Q: The target is a polymer-forming cytoskeletal protein from unclassified Acidobacteriota.

Target sequence: MLFRKRTQNPEGPPASVPLPDEDAVVLPPGSGRTVIGTHTRIRGTLTGEGSIVVRGAVEGGIAIGGGLTVTASGTVQAEVEAESVALAGEARGSLRATSRVILSPSGLFEGEMATPILEVHPGSVLKGRTRVAGVPAVRGRGLSH

Starting antibody Fv: VH: QVQLQESGPGLVKPSETLSLTCTVSGFSIKGATLHWVRQAPGKGLEWLGVIMLGIGTDYNTPFTSRLTISVDTSKNQFSLKLSSVTAADTAVYYCARSRLQAFDHWGQGTLVTVSS VL: EIVLTQSPDFQSVTPKEKVTITCRASQSISSTLHWYQQKPDQSPKLLIKHASTLESGIPSRFSGSGSGTDFTLTINSLEAEDAATYYCQQSSNFLATFGQGTKLEIK

Predicted starting complex, target first:
Amino acid sequence: MLFRKRTQNPEGPPASVPLPDEDAVVLPPGSGRTVIGTHTRIRGTLTGEGSIVVRGAVEGGIAIGGGLTVTASGTVQAEVEAESVALAGEARGSLRATSRVILSPSGLFEGEMATPILEVHPGSVLKGRTRVAGVPAVRGRGLSH
Amino acid sequence: QVQLQESGPGLVKPSETLSLTCTVSGFSIKGATLHWVRQAPGKGLEWLGVIMLGIGTDYNTPFTSRLTISVDTSKNQFSLKLSSVTAADTAVYYCARSRLQAFDHWGQGTLVTVSS
Amino acid sequence: EIVLTQSPDFQSVTPKEKVTITCRASQSISSTLHWYQQKPDQSPKLLIKHASTLESGIPSRFSGSGSGTDFTLTINSLEAEDAATYYCQQSSNFLATFGQGTKLEIK
Repeated sequence: MLFRKRTQNPEGPPASVPLPDEDAVVLPPGSGRTVIGTHTRIRGTLTGEGSIVVRGAVEGGIAIGGGLTVTASGTVQAEVEAESVALAGEARGSLRATSRVILSPSGLFEGEMATPILEVHPGSVLKGRTRVAGVPAVRGRGLSH
Repeated sequence: QVQLQESGPGLVKPSETLSLTCTVSGFSIKGATLHWVRQAPGKGLEWLGVIMLGIGTDYNTPFTSRLTISVDTSKNQFSLKLSSVTAADTAVYYCARSRLQAFDHWGQGTLVTVSS
Repeated sequence: EIVLTQSPDFQSVTPKEKVTITCRASQSISSTLHWYQQKPDQSPKLLIKHASTLESGIPSRFSGSGSGTDFTLTINSLEAEDAATYYCQQSSNFLATFGQGTKLEIK
């Protein structure tokens, strides 16, 4: 009985939650949406099929099947692979989107970016190298639209 | 399971075009980042180029005039063509996938010998 | 172009010893360096990604460290099956380069 009280339920950690371990964190499967709260810092790699909203901080890697949204309070210092990215906060590192990237007026990106479609709103900051699709896949004689 | 497998002729004559195909399975080639890497006998790994489907290709500088990487999404295949080959192009050729810029899956490799 | 220089080129080692392999980048690459093991007649196998993250299924005796320009792969308590050639790799600006390789042999 005393064992249970120590292992299970005195209210565990203090009010501030420490950053998760820097190993990989696997997100919920499917179309789920994960929110990294304003006071949460993650160091490691986030993987999954769903989407992420970053209000806090992520350092390391993000490899998701859905969209990444970095809100105005959010920071990402990572290598990112996602379907889409909406950036209103700060991101640094490398970013590959398979569909599109949107830089909101408060957004800042520094580093290397590759995306088919890039939408840049007035007031945003984009530093570094950017590749936007416009080079079709090599059009061999066997492939046509 | 993610798999990549190279196929193509093992012998190519000098001045001709080396042509290889990589067949992928266990993942969709759409949205993938796919590479060719080679290794001459007794030598190290040499990156040849990448295709980021929907975005474009990049080639290692020495190969920009001779190398073409293409994709056939309907067959889950991507291909390499290297023109005007010489004996220096004799190597094991690998296809590979990257995630977050690390090559996490490799084909088994195919030896291509350039000889008269 | 970013050149990766490994040290040593070759090392003959005794089982159970600690082995250290270094990789130096010609420019800062932050922590975007990856390590591969290649045994004779096999494809390369990813060991460590992003300088220090162990790939799933890789034994915990392998570890990596470093950032910027200087990186280290460590094998704690070498096993006979670790005899292989080891490569570092980076992909700045989506252009990959490999180090020249480090061959480990068992005494």

A: All structures and effects of mutations here are inferred from computer predictions, not measured.

Q: With each chain numbered sequentially, H: and L: marking the heavy and light chains, and target residues unprefixed, what does H:Thr33 to Phe do in CDR-H1?

A: The modelled interaction is about unchanged, so the start remains the baseline. A hydrogen bond to Arg96 gives way to ring packing against Glu81, Arg96 and Thr98. The antibody shifts and loses other contacts, including H:Met52 with Arg96, so gains and losses may cancel.

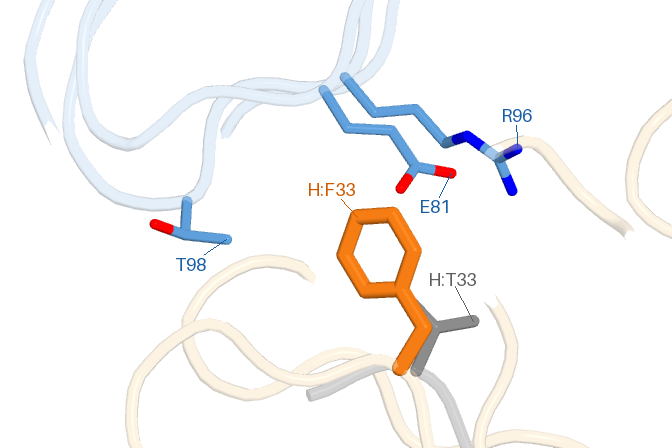
H:Thr33 to Phe beside Glu81, Arg96 and Thr98, with the old side chain gray, the new one orange and target residues blue. Only one of the repeated predictions is pictured each time, with dashes for its possible hydrogen bonds; the description keeps to bonds found in a majority of the models.

Q: What about L:Phe94 to Val, in CDR-L3?

A: The modelled interaction gets weaker. Phenylalanine lies against Glu112, Met113 and Ala114 on a target strand. The candidate cannot be placed reliably, but a short, branched valine probably cannot cover that stretch as the ring does.

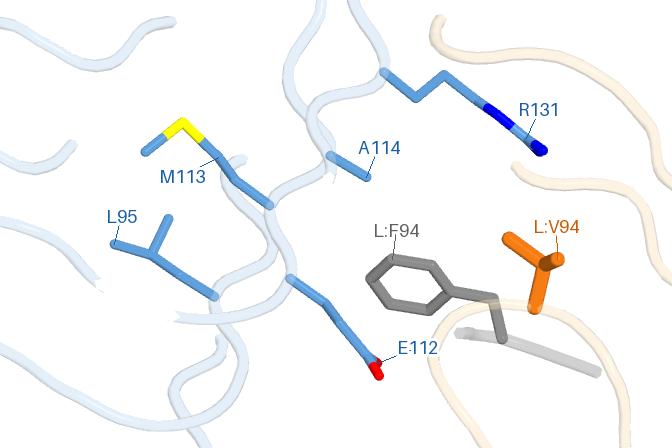
L:Phe94 to Val, overlaid on the baseline pose near Glu112, Met113 and Ala114.

Q: How does H:Gly31 to Arg in CDR-H1 fare with L:Thr32 to Lys in CDR-L1?

A: The pair is computed to be favorable and becomes the baseline. H:Gly31 offers a backbone hydrogen bond to Arg96, whereas arginine forms a salt bridge with Glu83 and rests on Thr98. The backbone of H:Leu53 now bonds to Arg96. L:Lys32 trades threonine's contact with Glu79 for packing and a salt bridge with Glu112. Both positive charges find acidic partners, which plausibly helps, though neither mutation can be credited alone.

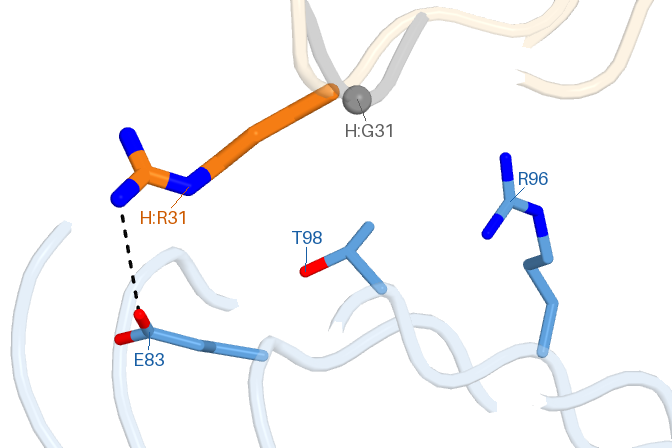
H:Gly31 to Arg with Glu83, Arg96 and Thr98.

Q: And H:Asp58 to Gly, in CDR-H2?

A: It is computed to be roughly neutral and is not kept. The salt bridge with Arg131 disappears, and glycine only grazes Leu143. The pose shifts and L:Ser92 gains a hydrogen bond to Arg129, so either that compensates or the bridge is worth little.

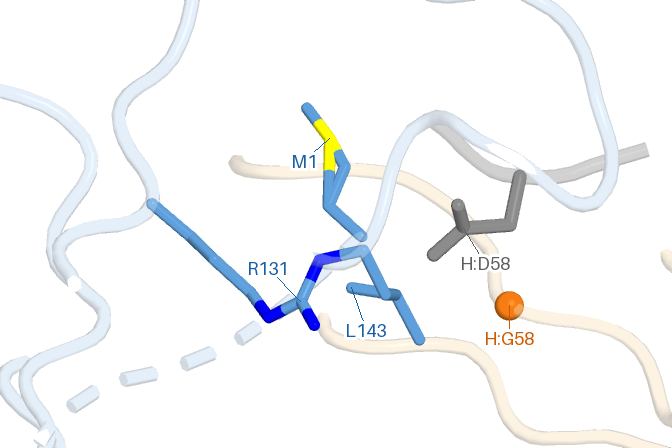
H:Asp58 to Gly with Arg131 and Leu143.

Q: What happens with H:Met52 to Asp, in the same loop?

A: The modelled interaction gets much weaker. Methionine packs against Arg96 and Ala114, while aspartate makes a salt bridge with Arg96. The antibody moves, losing the H:Leu53 bond to Arg96 and the H:Arg31 contact with Thr98. Pairing charges seems a poor substitute for nonpolar packing here, perhaps because aspartate is costly to take out of water.

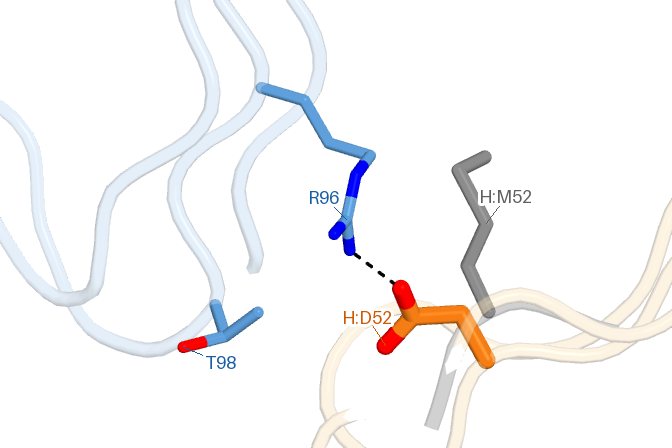
H:Met52 to Asp near Arg96 and Thr98, with the baseline overlaid on the new pose.

Q: What of H:Leu53 to Tyr plus H:Gly56 to Val, both in CDR-H2?

A: Together they are computed to be strongly unfavorable. In the baseline, H:Leu53 bonds to Arg96 through its backbone and H:Gly56 just brushes Arg131. The candidate has no dependable pose, so crowding by the larger side chains is only a guess.

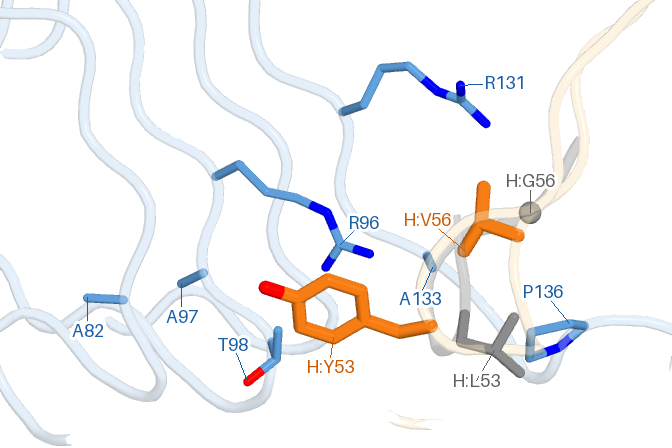
H:Leu53 to Tyr and H:Gly56 to Val, overlaid on the baseline pose near Arg96, Thr98 and Arg131.

Q: And H:Ile55 to Leu with H:Gly56 to Asn, also in CDR-H2?

A: This candidate's modelled interaction is far weaker. Isoleucine covers Ala114, Thr115 and Pro116. In the shifted pose, leucine instead meets Thr98 and makes a backbone hydrogen bond with Ala137, while asparagine lies against Thr98, Gly134 and Val135. H:Met52 also leaves Ala114. The new contacts apparently fail to replace the patch around that alanine.

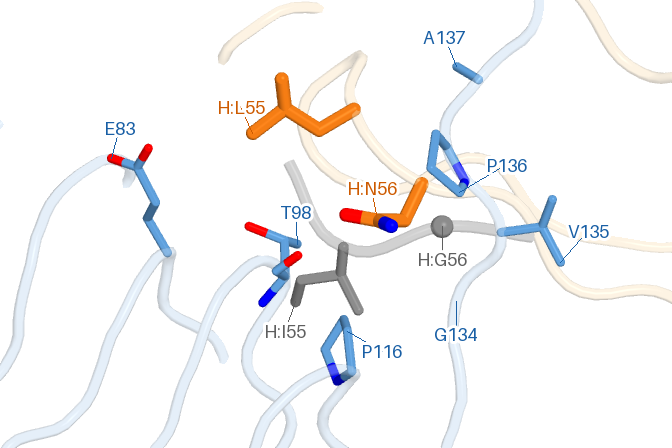
H:Ile55 to Leu and H:Gly56 to Asn near Thr98, Pro116 and Ala137, with the baseline overlaid on the new pose.

Q: What comes of H:Gly54 to Trp in CDR-H2 with L:Lys32 to Tyr in CDR-L1?

A: The modelled interaction weakens sharply. Tyrosine cannot keep lysine's salt bridge with Glu112, and tryptophan adds bulk where glycine skims Pro116 and Ala133. Either could be responsible, and no trustworthy structure emerges to tell them apart.

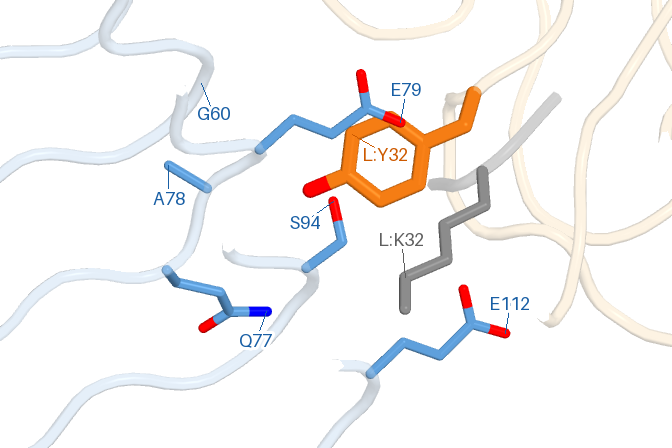
L:Lys32 to Tyr with the target's Glu79, Ser94 and Glu112.

Q: How about H:Thr57 to Asp in CDR-H2 with L:Phe94 to Lys in CDR-L3?

A: That combination is computed to be very unfavorable. H:Thr57 hardly reaches Arg131, but L:Phe94 in this baseline contacts the target's Ser94, Arg96 and Glu112 through Ala114. The candidate's placement is uncertain. Replacing so well surrounded a ring with a charge is a likely cost, although the aspartate may contribute.

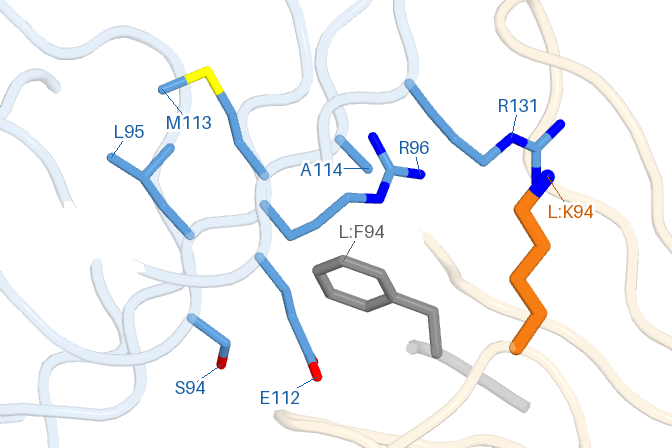
L:Phe94 to Lys, overlaid on the baseline pose near Arg96, Glu112 and Ala114.

Q: What do H:Arg99 to Thr in CDR-H3 and L:Asn93 to Arg in CDR-L3 do together?

A: They make the modelled interaction weaker. Both H:Arg99 and its replacement have only marginal contact with Ala63 and Glu81. L:Asn93 bonds to Glu112 through its backbone and rests against Arg129. The new arginine touches Glu112 without that bond and brings its positive charge near Arg129, so repulsion may play a part.

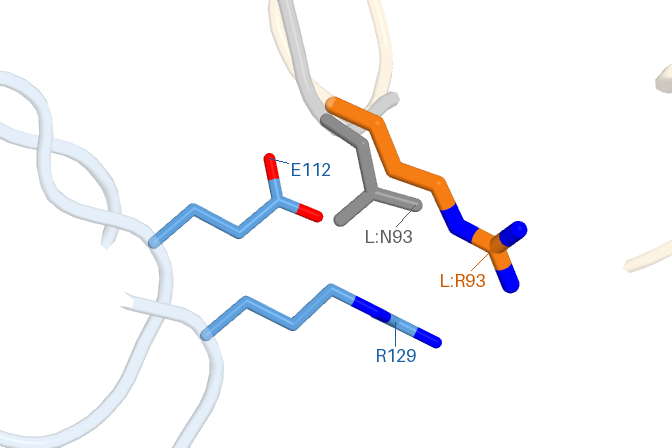
L:Asn93 to Arg with Glu112 and Arg129.

Q: How does H:Thr33 to Phe behave on the current baseline?

A: The modelled interaction stays about level, and the baseline stands. Threonine now scarcely meets Arg96, while the ring reaches Glu81, Arg96 and Thr98. The accompanying shift separates H:Met52 from Ala114 and breaks the H:Leu53 bond to Arg96, which suggests another even trade.

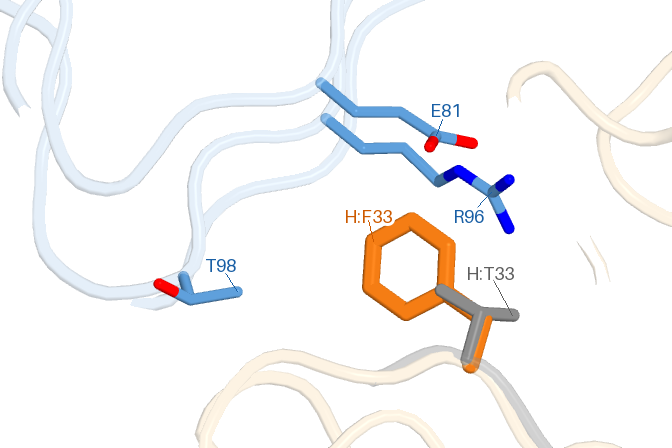
H:Thr33 to Phe near Glu81, Arg96 and Thr98, with the baseline overlaid on the new pose.

Q: And H:Asp58 to Trp, in CDR-H2?

A: The modelled interaction gets stronger, making this candidate the baseline. Tryptophan packs against Arg131 in place of the salt bridge, and a broad aromatic ring generally suits arginine's flat, charged end. As the pose adjusts, H:Ile55 reaches Val132 and L:Ser92 bonds to Arg129. That bond also appears with glycine here, without a net gain, so the added packing is the likelier cause.

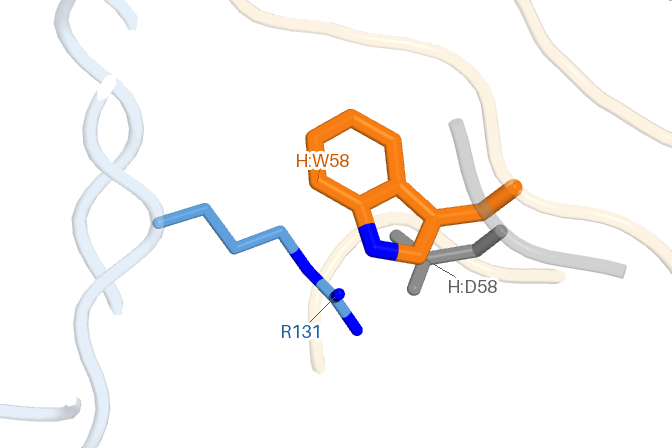
H:Asp58 to Trp with Arg131.

Q: What about H:Arg31 to Leu in CDR-H1 with H:Met52 to Lys in CDR-H2?

A: The result is computed to be highly unfavorable. In this baseline, H:Arg31 rests on Thr98, and H:Met52 on Arg96 and Ala114. Lysine could put a positive charge beside Arg96, but without a reliable pose that remains an inference.

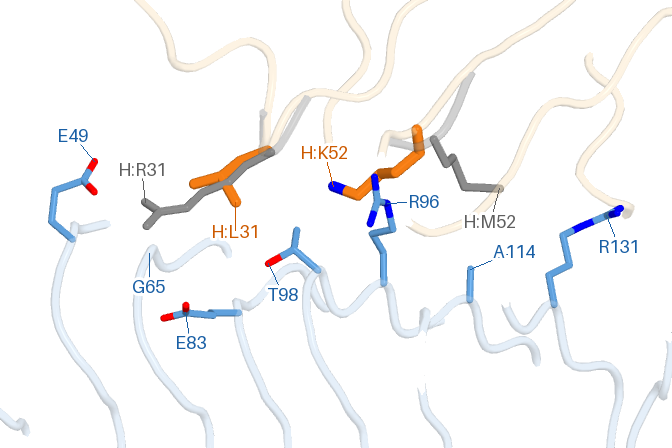
H:Arg31 to Leu and H:Met52 to Lys, overlaid on the baseline pose near Arg96, Thr98 and Ala114.

Q: And H:Arg31 to Leu with L:Asn93 to Tyr in CDR-L3?

A: A much weaker modelled interaction results. Leucine keeps the Thr98 contact. Tyrosine retains asparagine's backbone bonds to Glu112 and Arg131, packs more widely and adds a hydrogen bond to the Thr130 backbone. The pose shifts, but these contacts do not explain the loss.

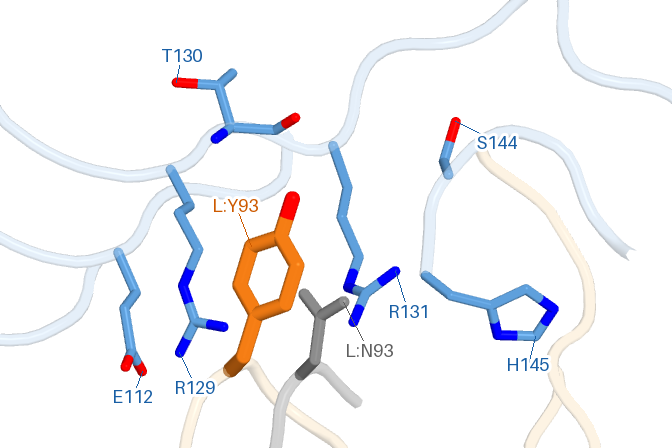
L:Asn93 to Tyr with Glu112, Arg129, Thr130 and Arg131.

Q: What does H:Thr33 to Phe do with H:Trp58 present?

A: Here it is computed to be strongly unfavorable. Threonine still only brushes Arg96, and the candidate cannot be positioned with confidence. Perhaps the pose adopted with H:Trp58 cannot make the adjustment that accommodates the ring in the earlier baselines.

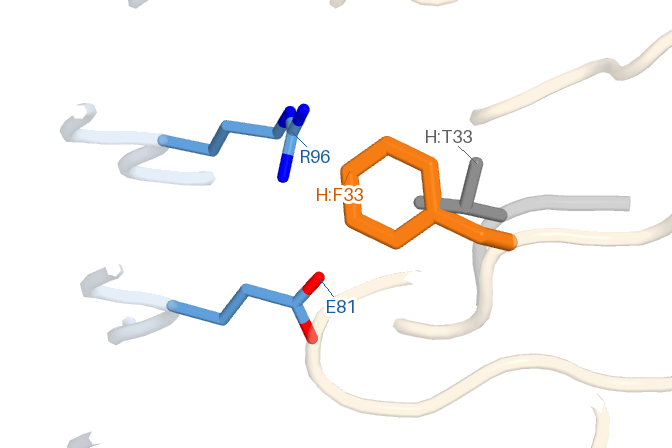
H:Thr33 to Phe with Glu81 and Arg96.

Q: How does L:Phe94 to Met fare in CDR-L3?

A: The modelled interaction becomes far weaker. The ring covers the target's Ser94 and Glu112 through Ala114, while methionine yields no credible pose. Taken with valine, this suggests that the site needs a flat aromatic shape as well as nonpolar character.

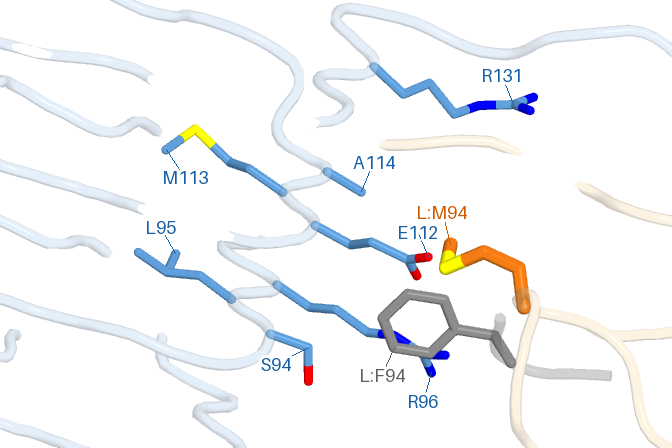
L:Phe94 to Met with the target's Ser94, Glu112, Met113 and Ala114.

Q: What about H:Leu100 to Tyr with H:Gln101 to Lys, in CDR-H3?

A: They are computed to be very unfavorable. Leucine lies across Ala63, Glu79, Val80 and Glu81, with a backbone bond to Glu81, and glutamine hydrogen-bonds to the target's Ser94. The new arrangement is unresolved; tyrosine may fit poorly, or lysine may lose glutamine's bond.

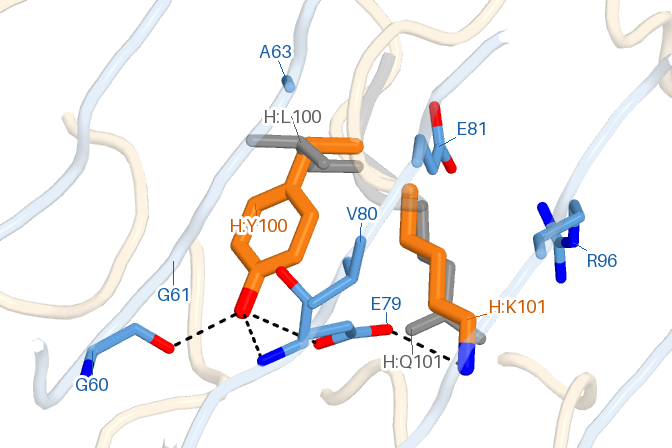
H:Leu100 to Tyr and H:Gln101 to Lys with Ala63, Glu79, Val80 and Glu81.

Q: Which candidate is best overall?

A: The one carrying H:Gly31 to Arg, L:Thr32 to Lys and H:Asp58 to Trp. Its modelled interaction is far stronger than the starting antibody's, and its interface is predicted with moderate confidence.

Its sequence: VH: QVQLQESGPGLVKPSETLSLTCTVSGFSIKRATLHWVRQAPGKGLEWLGVIMLGIGTWYNTPFTSRLTISVDTSKNQFSLKLSSVTAADTAVYYCARSRLQAFDHWGQGTLVTVSS VL: EIVLTQSPDFQSVTPKEKVTITCRASQSISSKLHWYQQKPDQSPKLLIKHASTLESGIPSRFSGSGSGTDFTLTINSLEAEDAATYYCQQSSNFLATFGQGTKLEIK

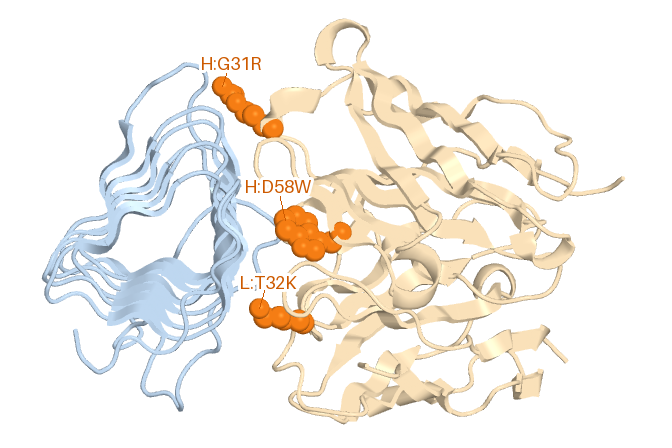
The whole final complex, with the target pale blue, the antibody pale orange and side chains that differ from the start as orange spheres.

Q: What does this target want from a binder?

A: The predictions favor aromatic and nonpolar packing across its strands: L:Phe94 on Glu112 through Ala114, H:Trp58 on Arg131, and H:Met52 on Arg96 and Ala114. With evidence only from paired mutations, they also favor aliphatic H:Ile55 near Pro116 and H:Leu100 near Val80, neutral polar H:Gln101 and L:Asn93, and positive H:Arg31 and L:Lys32. In the best model, L:Lys32 pairs with Glu112 and H:Arg99 with Glu81, while H:Arg31 rests on Thr98 without its earlier salt bridge.

They disfavor removing the L:Phe94 ring, replacing H:Met52 with a charge, and combining H:Phe33 with H:Trp58. Less certainly, they argue against enlarging H:Gly54 or H:Gly56 and against placing a positive charge beside Arg129.